Mutating an antibody against a cold-shock protein

The target is a cold-shock protein from Lewinellaceae.

Target sequence: MDSAPSFGTIVFYLPERGFGYLRLRGSREEFHFRRRNLLVATVRKGDLVRFVLRDGPQGYYADAIEPAGLA

Starting antibody Fv, numbered sequentially along each chain: VH: EVQLLESGGGLEQPGGSLRLSCVVSGFTVSLEDMNWVRQAPGKGLEWVAIIEEGDGKTYHADSVKGRFTISRDDSKNTLFLQMNNLRAEDTAVYYCTTIFRYSLSKPESFWGQGTLVTVSS VL: DIVMTQSPLSLPVSPGEPASISCRSTQSVQYDDFSLLDWYLQKPGQSPQLLIYLASRRASGVPDRFSGSGSGTYFTLKISRVEAEDFGVYYCVQNLRLPITFGQGTKLEIK

Structure prediction before any mutation:
């Protein structure tokens, strides 16, 4: 694993178009994400998630997004 | 650095065919929704087609459906628009573009310089 | 299809003056609390560039003299003081549903 997981909240996810935004916990930073970045079939506004920040060509993006479960 | 480079435009007769190419560098073409958008001389922007990231599902505007086909070659990181049965109203500058990108910062949209297609007798 | 209609289509202004452009859709472009409505500027001889996304959020590098507002079916782009580099054609575009549809464009031009 390249980095420790990050946590955030889904701002919205539009399943018809396969994109959305999530907000990093404790920050106003929002990250665009795609269907391929989800480990689950879908997410909804307000879902608590964990994810991995990855370094892409134009900056960091959210990947491996999944519900922040009770563990 | 992101670059989108269109080519393949030119002069064609009605009923003819052209194939537009867009070579992409700076990101992987299969990881973004890729679009063609056109602009007739002195007119506004018109969306033409999209190929979605991943499995490559495609959609076309009604004005070109059945005549134009968007596709991509992932091994060459290249987007295509096959244009058949051309009509005078297809005359336009054709842009290869992403509507979306992912980033830790505010979204950006990347557009090529465009390639001119002229359809006339 | 969602039809996007801009007003005015031509907007002459002098540098330093404010400008306001409206965009109306035939169907709501809202999903949850967000409207999937973007604004682009195409300067003469250039490709379009993103100014505003989600109706009101400024894209990277866009000056704060640009502001977007509205929700549902009616949207406004405002420029508080027009600068020389602001002249060109402004487009609204909805990205909620395919086909993606643009407004007709508003040409911001020197009075």
């Amino acid at each position: 694993m390249d980095s420790a997981p990050s946590f955030g909240t889904i701002v919205f996810y539009l399943p018809e178009r396969g994109f959305g935004y999530l907000r990093l916990r404790g920050s106003r930073e929002e990250f665009h994400f795609r269907r391929r970045n989800l480990l689950v079939a879908t997410v909804r506004k307000g879902d608590l998630v964990r994810f991995v920040l990855r370094d892409g060509p134009q900056g960091y993006y959210a990947d491996a997004i999944e519900p922040a479960g009770l563990a | 650095e992101v670059q989108l480079l269109e080519s393949g435009g030119g002069l064609e007769q009605p009923g003819g065919s052209l194939r537009l190419s867009c070579v992409v560098s700076g990101f992987t073409v299969s990881l973004e929704d890729m679009n063609w958008v056109r602009q007739a001389p002195g007119k506004g922007l018109e969306w033409v087609a999209i190929i979605e990231e991943g499995d490559g599902k495609t959609y076309h505007a009604d004005s070109v459906k059945g005549r134009f086909t968007i596709s991509r070659d992932d091994s060459k990181n290249t987007l295509f628009l096959q244009m058949n049965n051309l009509r005078a109203e297809d005359t336009a500058v054709y842009y290869c573009t992403t509507i979306f990108r992912y980033s830790l910062s505010k979204p950006e949209s990347f557009w090529g310089q465009g390639t001119l297609v002229t359809v006339s007798s | 299809d969602i039809v996007m209609t801009q007003s005015p289509l031509s907007l002459p202004v002098s540098p330093g003056e404010p400008a306001s452009i409206s965009c109306r859709s035939t169907q709501s472009v809202q999903y949850d609390d967000f409207s999937l409505l973007d604004w682009y500027l195409q300067k003469p001889g250039q490709s379009p560039q993103l100014l505003i996304y989600l109706a009101s959020r400024r894209a990277s590098g866009v000056p704060d003299r640009f502001s977007g507002s509205g929700s549902g079916t009616y949207f406004t782009l405002k420029i508080s003081r027009v600068e020389a580099e602001d002249f060109g054609v402004y487009y609204c575009v909805q990205n909620l549903r395919l086909p993606i549809t643009f407004g007709q464009g508003t040409k911001l031009e020197i009075k």

All structures and effects on binding here are computed predictions, not measurements.

The first variant is heavy-chain L104V with light-chain L36I+L54S. Heavy-chain L104 rests on target F31 and Y60, while the light-chain leucines cover target F12, F19 and Y21. True or false: these mutations strengthen binding?

Prediction: False; binding is essentially unchanged. The antibody shifts, and V104 trades a backbone hydrogen bond with target Y60 for one with H32. The light chain loses some packing, perhaps offset by new heavy-chain contacts. The starting design remains the template, the best design so far on which variants are built.

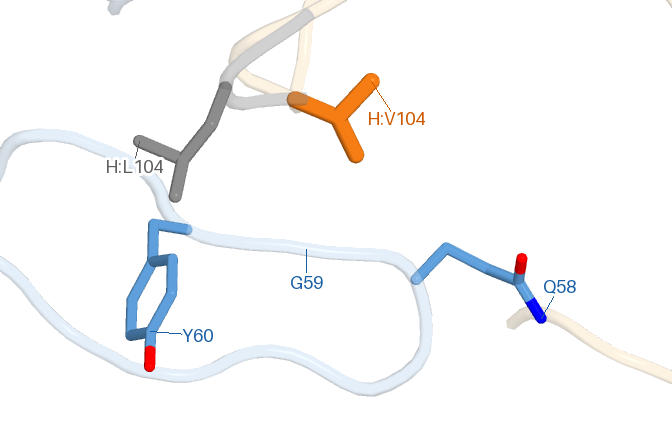
Heavy-chain L104V near target Q58, G59 and Y60, with the old binder laid onto the new pose (old side chain gray, new orange, target blue). Throughout, dashed lines are the polar contacts of just the one model drawn; only those that persist from model to model count as bonds in the text.

Next comes heavy-chain E53D+F100I+L104P. E53 forms a salt bridge with target R36, F100 lies against target F19, and L104 meets target F31 and Y60. Good idea or bad idea?

Prediction: Good idea; affinity rises, and this becomes the template. In a shifted pose, D53 pairs with both target R34 and R36, P104 sits against target Y21, E30 and F31, and I100 has no steady partner. One acid serving two arginines may help, though the three mutations cannot be judged separately.

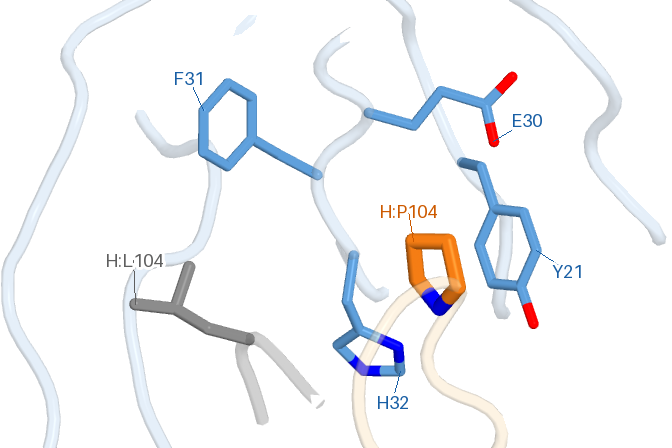
Heavy-chain L104P near target Y21, E30, F31 and H32, with the old binder overlaid on the new pose.

Heavy-chain D53W with light-chain Y31L+F34Y replaces that aspartate, a tyrosine on target Y13 and L14, and a phenylalanine on target V11 and F12. Is this variant at least as good as the template?

Prediction: No, it falls far short. No reliable pose emerges, so lost charge pairing and aromatic packing are only possible causes.

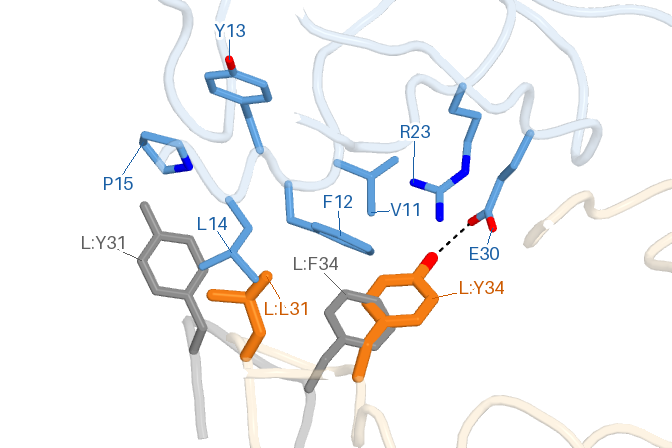
Light-chain Y31L+F34Y near target V11, F12, Y13 and L14.

In light-chain L36I+L54R+R97M, the outgoing L36 touches target F19, L54 grazes target Y21, and R97 pairs with target E16. Would this be a step backward?

Prediction: Yes, binding worsens. Methionine cannot keep the salt bridge, which may matter, but the antibody's placement is too uncertain to read new contacts.

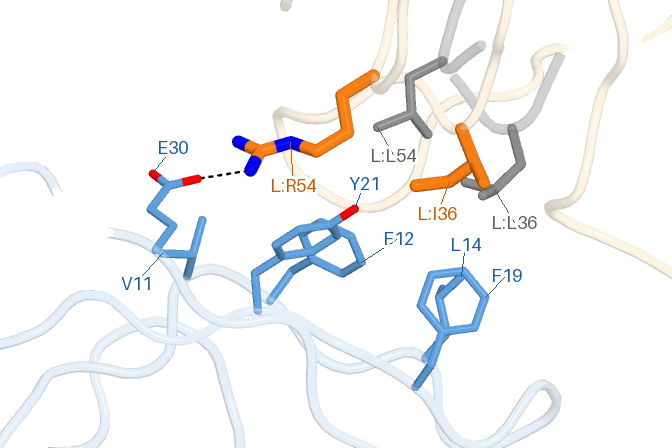
Light-chain L36I+L54R near target F12, F19 and Y21.

Heavy-chain I50F with light-chain R57L+R97F changes two residues that brush target R17 and Y21, respectively, plus the partner of target E16. Does it leave binding intact?

Prediction: No, it badly impairs binding, and the pose is uncertain. Both variants lacking light-chain R97 lose ground, hinting that its charge helps this template, though neither isolates it.

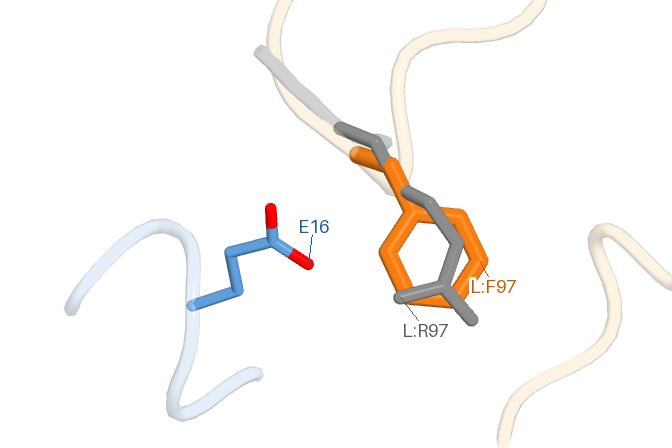
Light-chain R97F beside target E16.

Now take heavy-chain I99V with light-chain N95D+L96I. I99 has no stable contact, N95 hydrogen-bonds to target R17, and L96 leans on target L14. True or false: this variant binds more tightly?

Prediction: True, binding improves, and the mutations carry forward. D95 keeps the backbone bond to target R17 and gains a salt bridge with it, I96 stays on target L14, and V99 just reaches target R34. Giving the arginine a charged partner plausibly contributes.

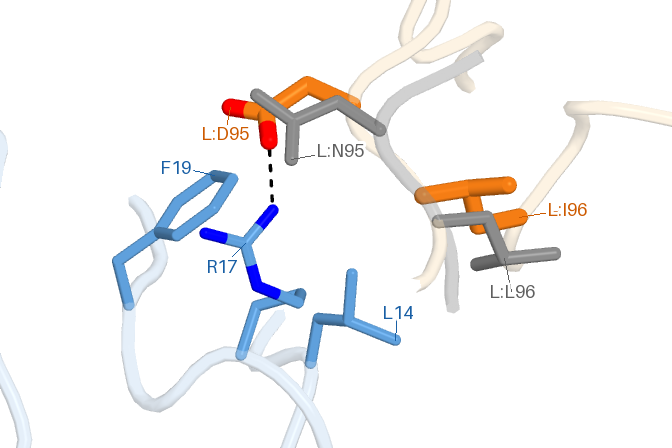
Light-chain N95D+L96I with target L14, R17 and F19.

Heavy-chain T28I+E32Q+P107Q alters E32, which pairs with target R34, and two residues without lasting target contacts. Is that a good move or a bad one?

Prediction: A good one; affinity rises, and this is the new template. I28 settles on target P57, while Q32 and Q107 skim target Q58 and Y21. Heavy-chain D33 gains a salt bridge to target R17, and heavy-chain R101 now lies against target F19 and Y21. These gains apparently outweigh the lost salt bridge.

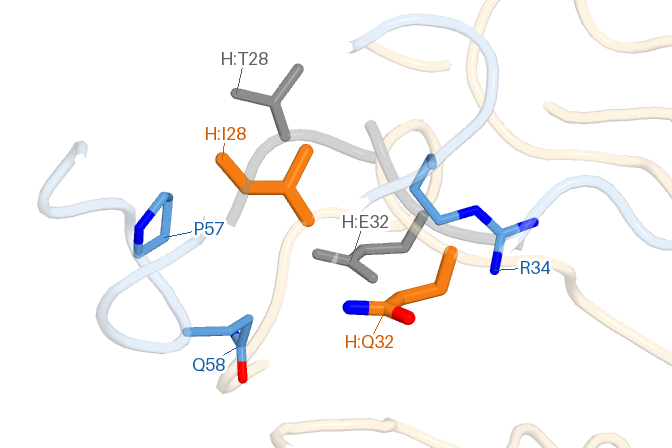
Heavy-chain T28I+E32Q with target R34, P57 and Q58.

Consider heavy-chain P104L with light-chain F34L+D95G. P104 contacts target Y21 and E30, F34 covers target V11 and F12, and D95 pairs with target R17. Does the variant clear the bar set by the template?

Prediction: Yes, it roughly matches it, though the template stays. L104 keeps both partners, L34 keeps only target F12, and G95 retains just the backbone bond. The D95 salt bridge therefore seems dispensable here, a reason for caution in crediting it earlier.

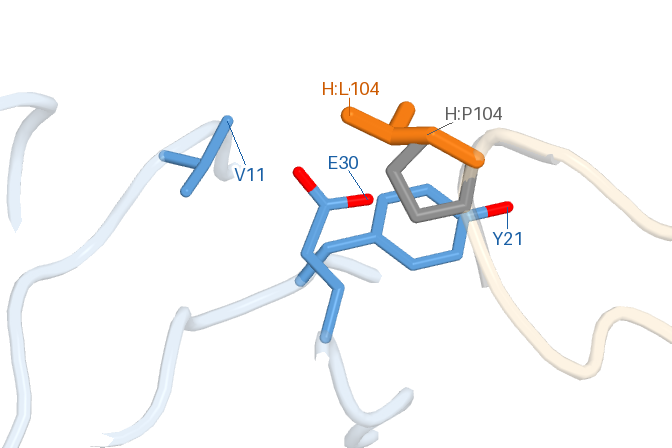
Heavy-chain P104L near target V11, Y21 and E30.

In heavy-chain E52N+Q107D with light-chain Y31R, the old heavy-chain residues only brush target R35 and Y21, while Y31 spans target F12 through P15. Would this set the binder back?

Prediction: Yes, binding worsens sharply. N52 has no steady contact, D107 hydrogen-bonds to target Y21, and R31 bonds to the backbone of target Y13 but loses the packing against F12 and Y13. Heavy-chain Y102 also loses its backbone bond with target H32, and heavy-chain P104 leaves target Y21 and E30. The cost may come from both chains.

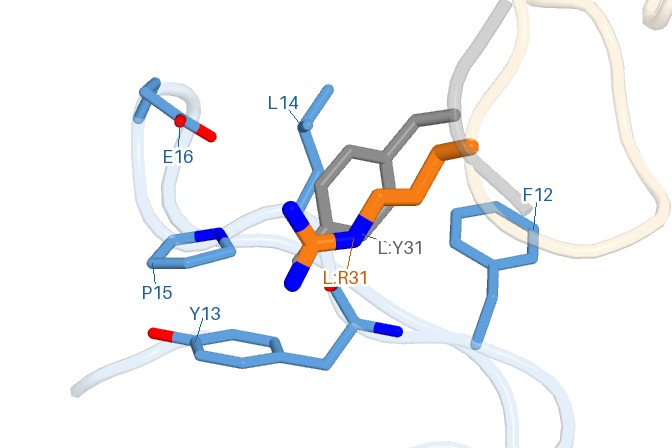
Light-chain Y31R along target F12 through E16.

Heavy-chain F27S+D53Y with light-chain D33Y replaces a ring on target Q58 and two acids, one facing target R34 and R36, the other target K45. Does binding survive unharmed?

Prediction: No, it is severely impaired. S27 hydrogen-bonds to target Q58, and the tyrosines lie against the same basic residues without salt bridges. Neutral packing is probably a poor substitute for complementary charge here.

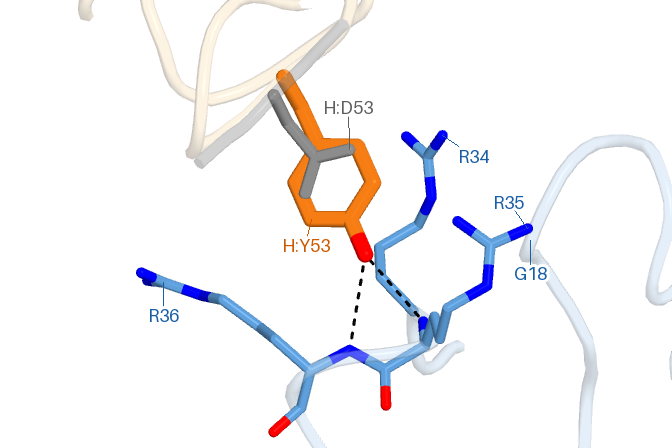
Heavy-chain D53Y near target R34, R35 and R36.

Next is heavy-chain Y102H+S103K with light-chain L36F. Y102 bonds backbone to backbone with target H32 and touches Q58, S103 grazes target Y21 and E30, and L36 meets target F12, L14 and F19. True or false: binding strengthens?

Prediction: False; it gets much weaker. K103 and F36 keep their predecessors' partners, but H102 bonds to the backbone of target Q58 instead of H32, and light-chain Y31 loses target F12. The broken backbone pairing is a plausible cause, as it may hold the loop against the target strand.

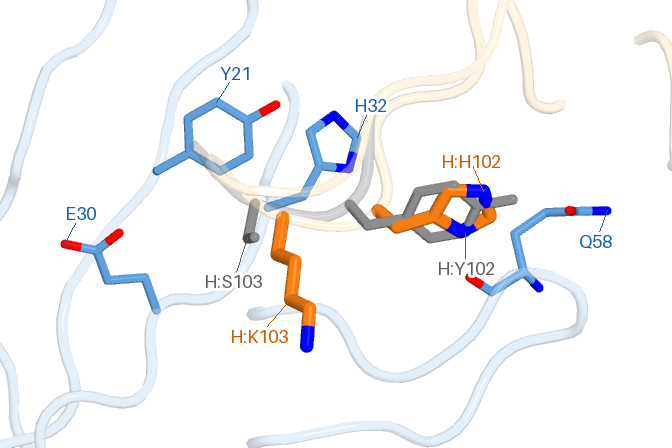
Heavy-chain Y102H+S103K with target Y21, E30, H32 and Q58.

Heavy-chain L31N+I100V with light-chain Y31L changes residues resting on target P57, Q58 and F12 through P15, respectively. Good or bad for binding?

Prediction: Bad; binding drops steeply. V100 keeps target Q58, but heavy-chain positions 28 and 31 both lose target P57, and light-chain L31 covers only target F12 and L14. Thinner hydrophobic packing at both patches likely explains the drop.

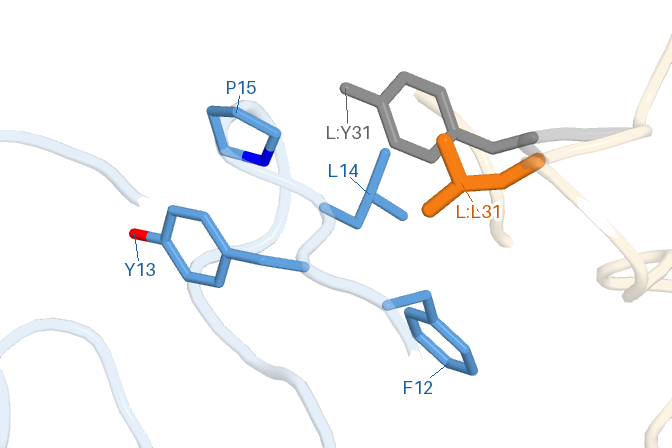
Light-chain Y31L along target F12 through P15.

Heavy-chain L31Q+I100T+Y102D puts more polar side chains in place of L31 on target P57, I100 on target Q58, and Y102 beside target H32 and Q58. Does it measure up to the template?

Prediction: No, it falls well short. The pose shifts, Q31 moves to target R36, and T100 scarcely reaches target Q58. D102 keeps a backbone bond to target H32 and pairs with R34, but heavy-chain I28 and D33 lose target P57 and R17, respectively. The new salt bridge apparently cannot repay the rearrangement.

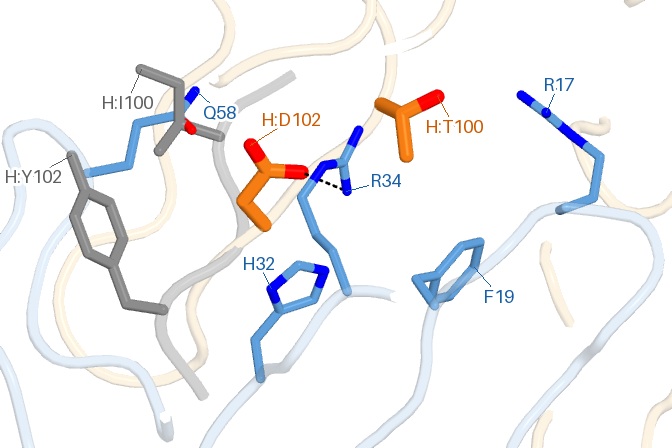
Heavy-chain I100T+Y102D near target H32, R34 and Q58, with the old binder overlaid on the new pose.

With heavy-chain F27Y+L31K+S103E, the outgoing F27 touches target Q58, L31 touches target P57, and S103 skims target Y21 and E30. Is this a step backward?

Prediction: Yes, a large one. E103 finds target F31 and Y60, but Y27 hardly contacts target Q58, and K31 sits near target R36. Despite a backbone bond there, like-charge repulsion and lost packing on target P57 are likely costs.

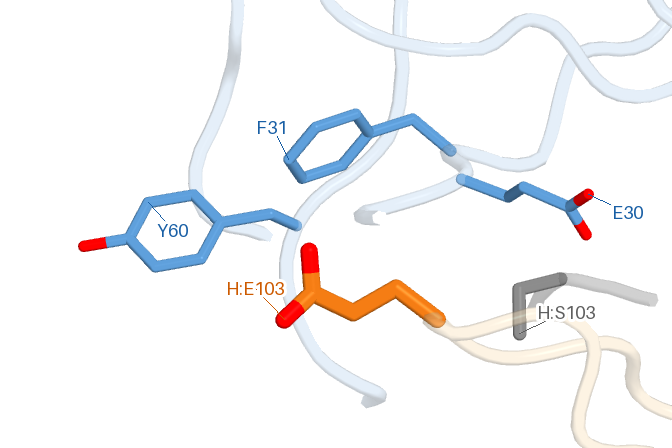
Heavy-chain S103E near target E30, F31 and Y60, with the old binder overlaid on the new pose.

Heavy-chain L31K with light-chain Y31I+D32E replaces the residues against target P57, F12 through P15, and K45, respectively. Is binding preserved?

Prediction: No, it weakens. E32 keeps target K45 and adds F12, but I31 touches only target F12. K31 again approaches target R36, and heavy-chain I28 loses target P57, so repulsion and reduced packing are again the suspects.

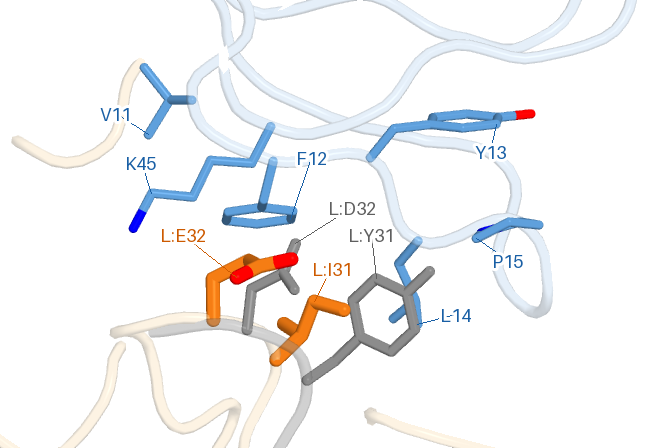
Light-chain Y31I+D32E near target V11 through P15 and K45.

Heavy-chain D53Y+P104M with light-chain D33K changes the acid on target R34 and R36, the proline on target Y21 and E30, and the acid on target K45. True or false: this improves binding?

Prediction: False; binding gets far weaker. Y53 lies along target R34 through R36 and hydrogen-bonds to the target backbone, and M104 adds target F12. However, both acids' salt bridges vanish and K33 faces target K45, so charge probably outweighs the added contacts.

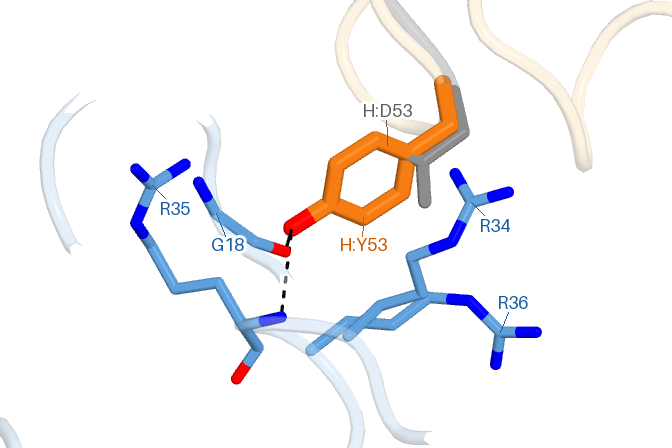
Heavy-chain D53Y with target G18, R34, R35 and R36.

The best design carries heavy-chain T28I+E32Q+E53D+I99V+F100I+L104P+P107Q and light-chain N95D+L96I. It has a confidently modelled interface and is predicted to bind far better than the start.

Final sequence: VH: EVQLLESGGGLEQPGGSLRLSCVVSGFIVSLQDMNWVRQAPGKGLEWVAIIEDGDGKTYHADSVKGRFTISRDDSKNTLFLQMNNLRAEDTAVYYCTTVIRYSPSKQESFWGQGTLVTVSS VL: DIVMTQSPLSLPVSPGEPASISCRSTQSVQYDDFSLLDWYLQKPGQSPQLLIYLASRRASGVPDRFSGSGSGTYFTLKISRVEAEDFGVYYCVQDIRLPITFGQGTKLEIK

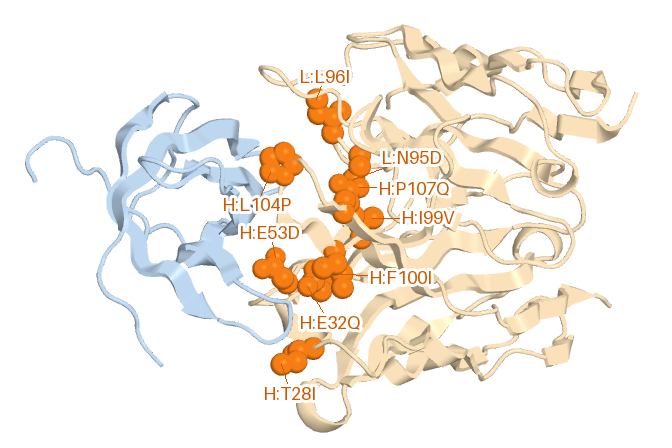
The final complex, with the target pale blue, the binder pale orange and mutated side chains as orange spheres.

The predictions favor acids facing this target's basic residues: heavy-chain D53 at R34 and R36, heavy-chain D33 at R17 and R34, and light-chain D33 at K45. They also favor hydrophobic cover, with the ring of light-chain Y31 across target F12 through P15, light-chain F34, L36 and I96 nearby, and heavy-chain I28 and L31 on target P57. Heavy-chain R101 and Y102 supply backbone bonds to target H32. Heavy-chain position 104 and light-chain position 95 appear more tolerant.

Because the mutations come in groups, these preferences are inferences. The predictions argue against trading the paired acids for aromatics, placing lysine near target R36 or K45, replacing light-chain Y31 or heavy-chain Y102, and making heavy-chain L31 polar.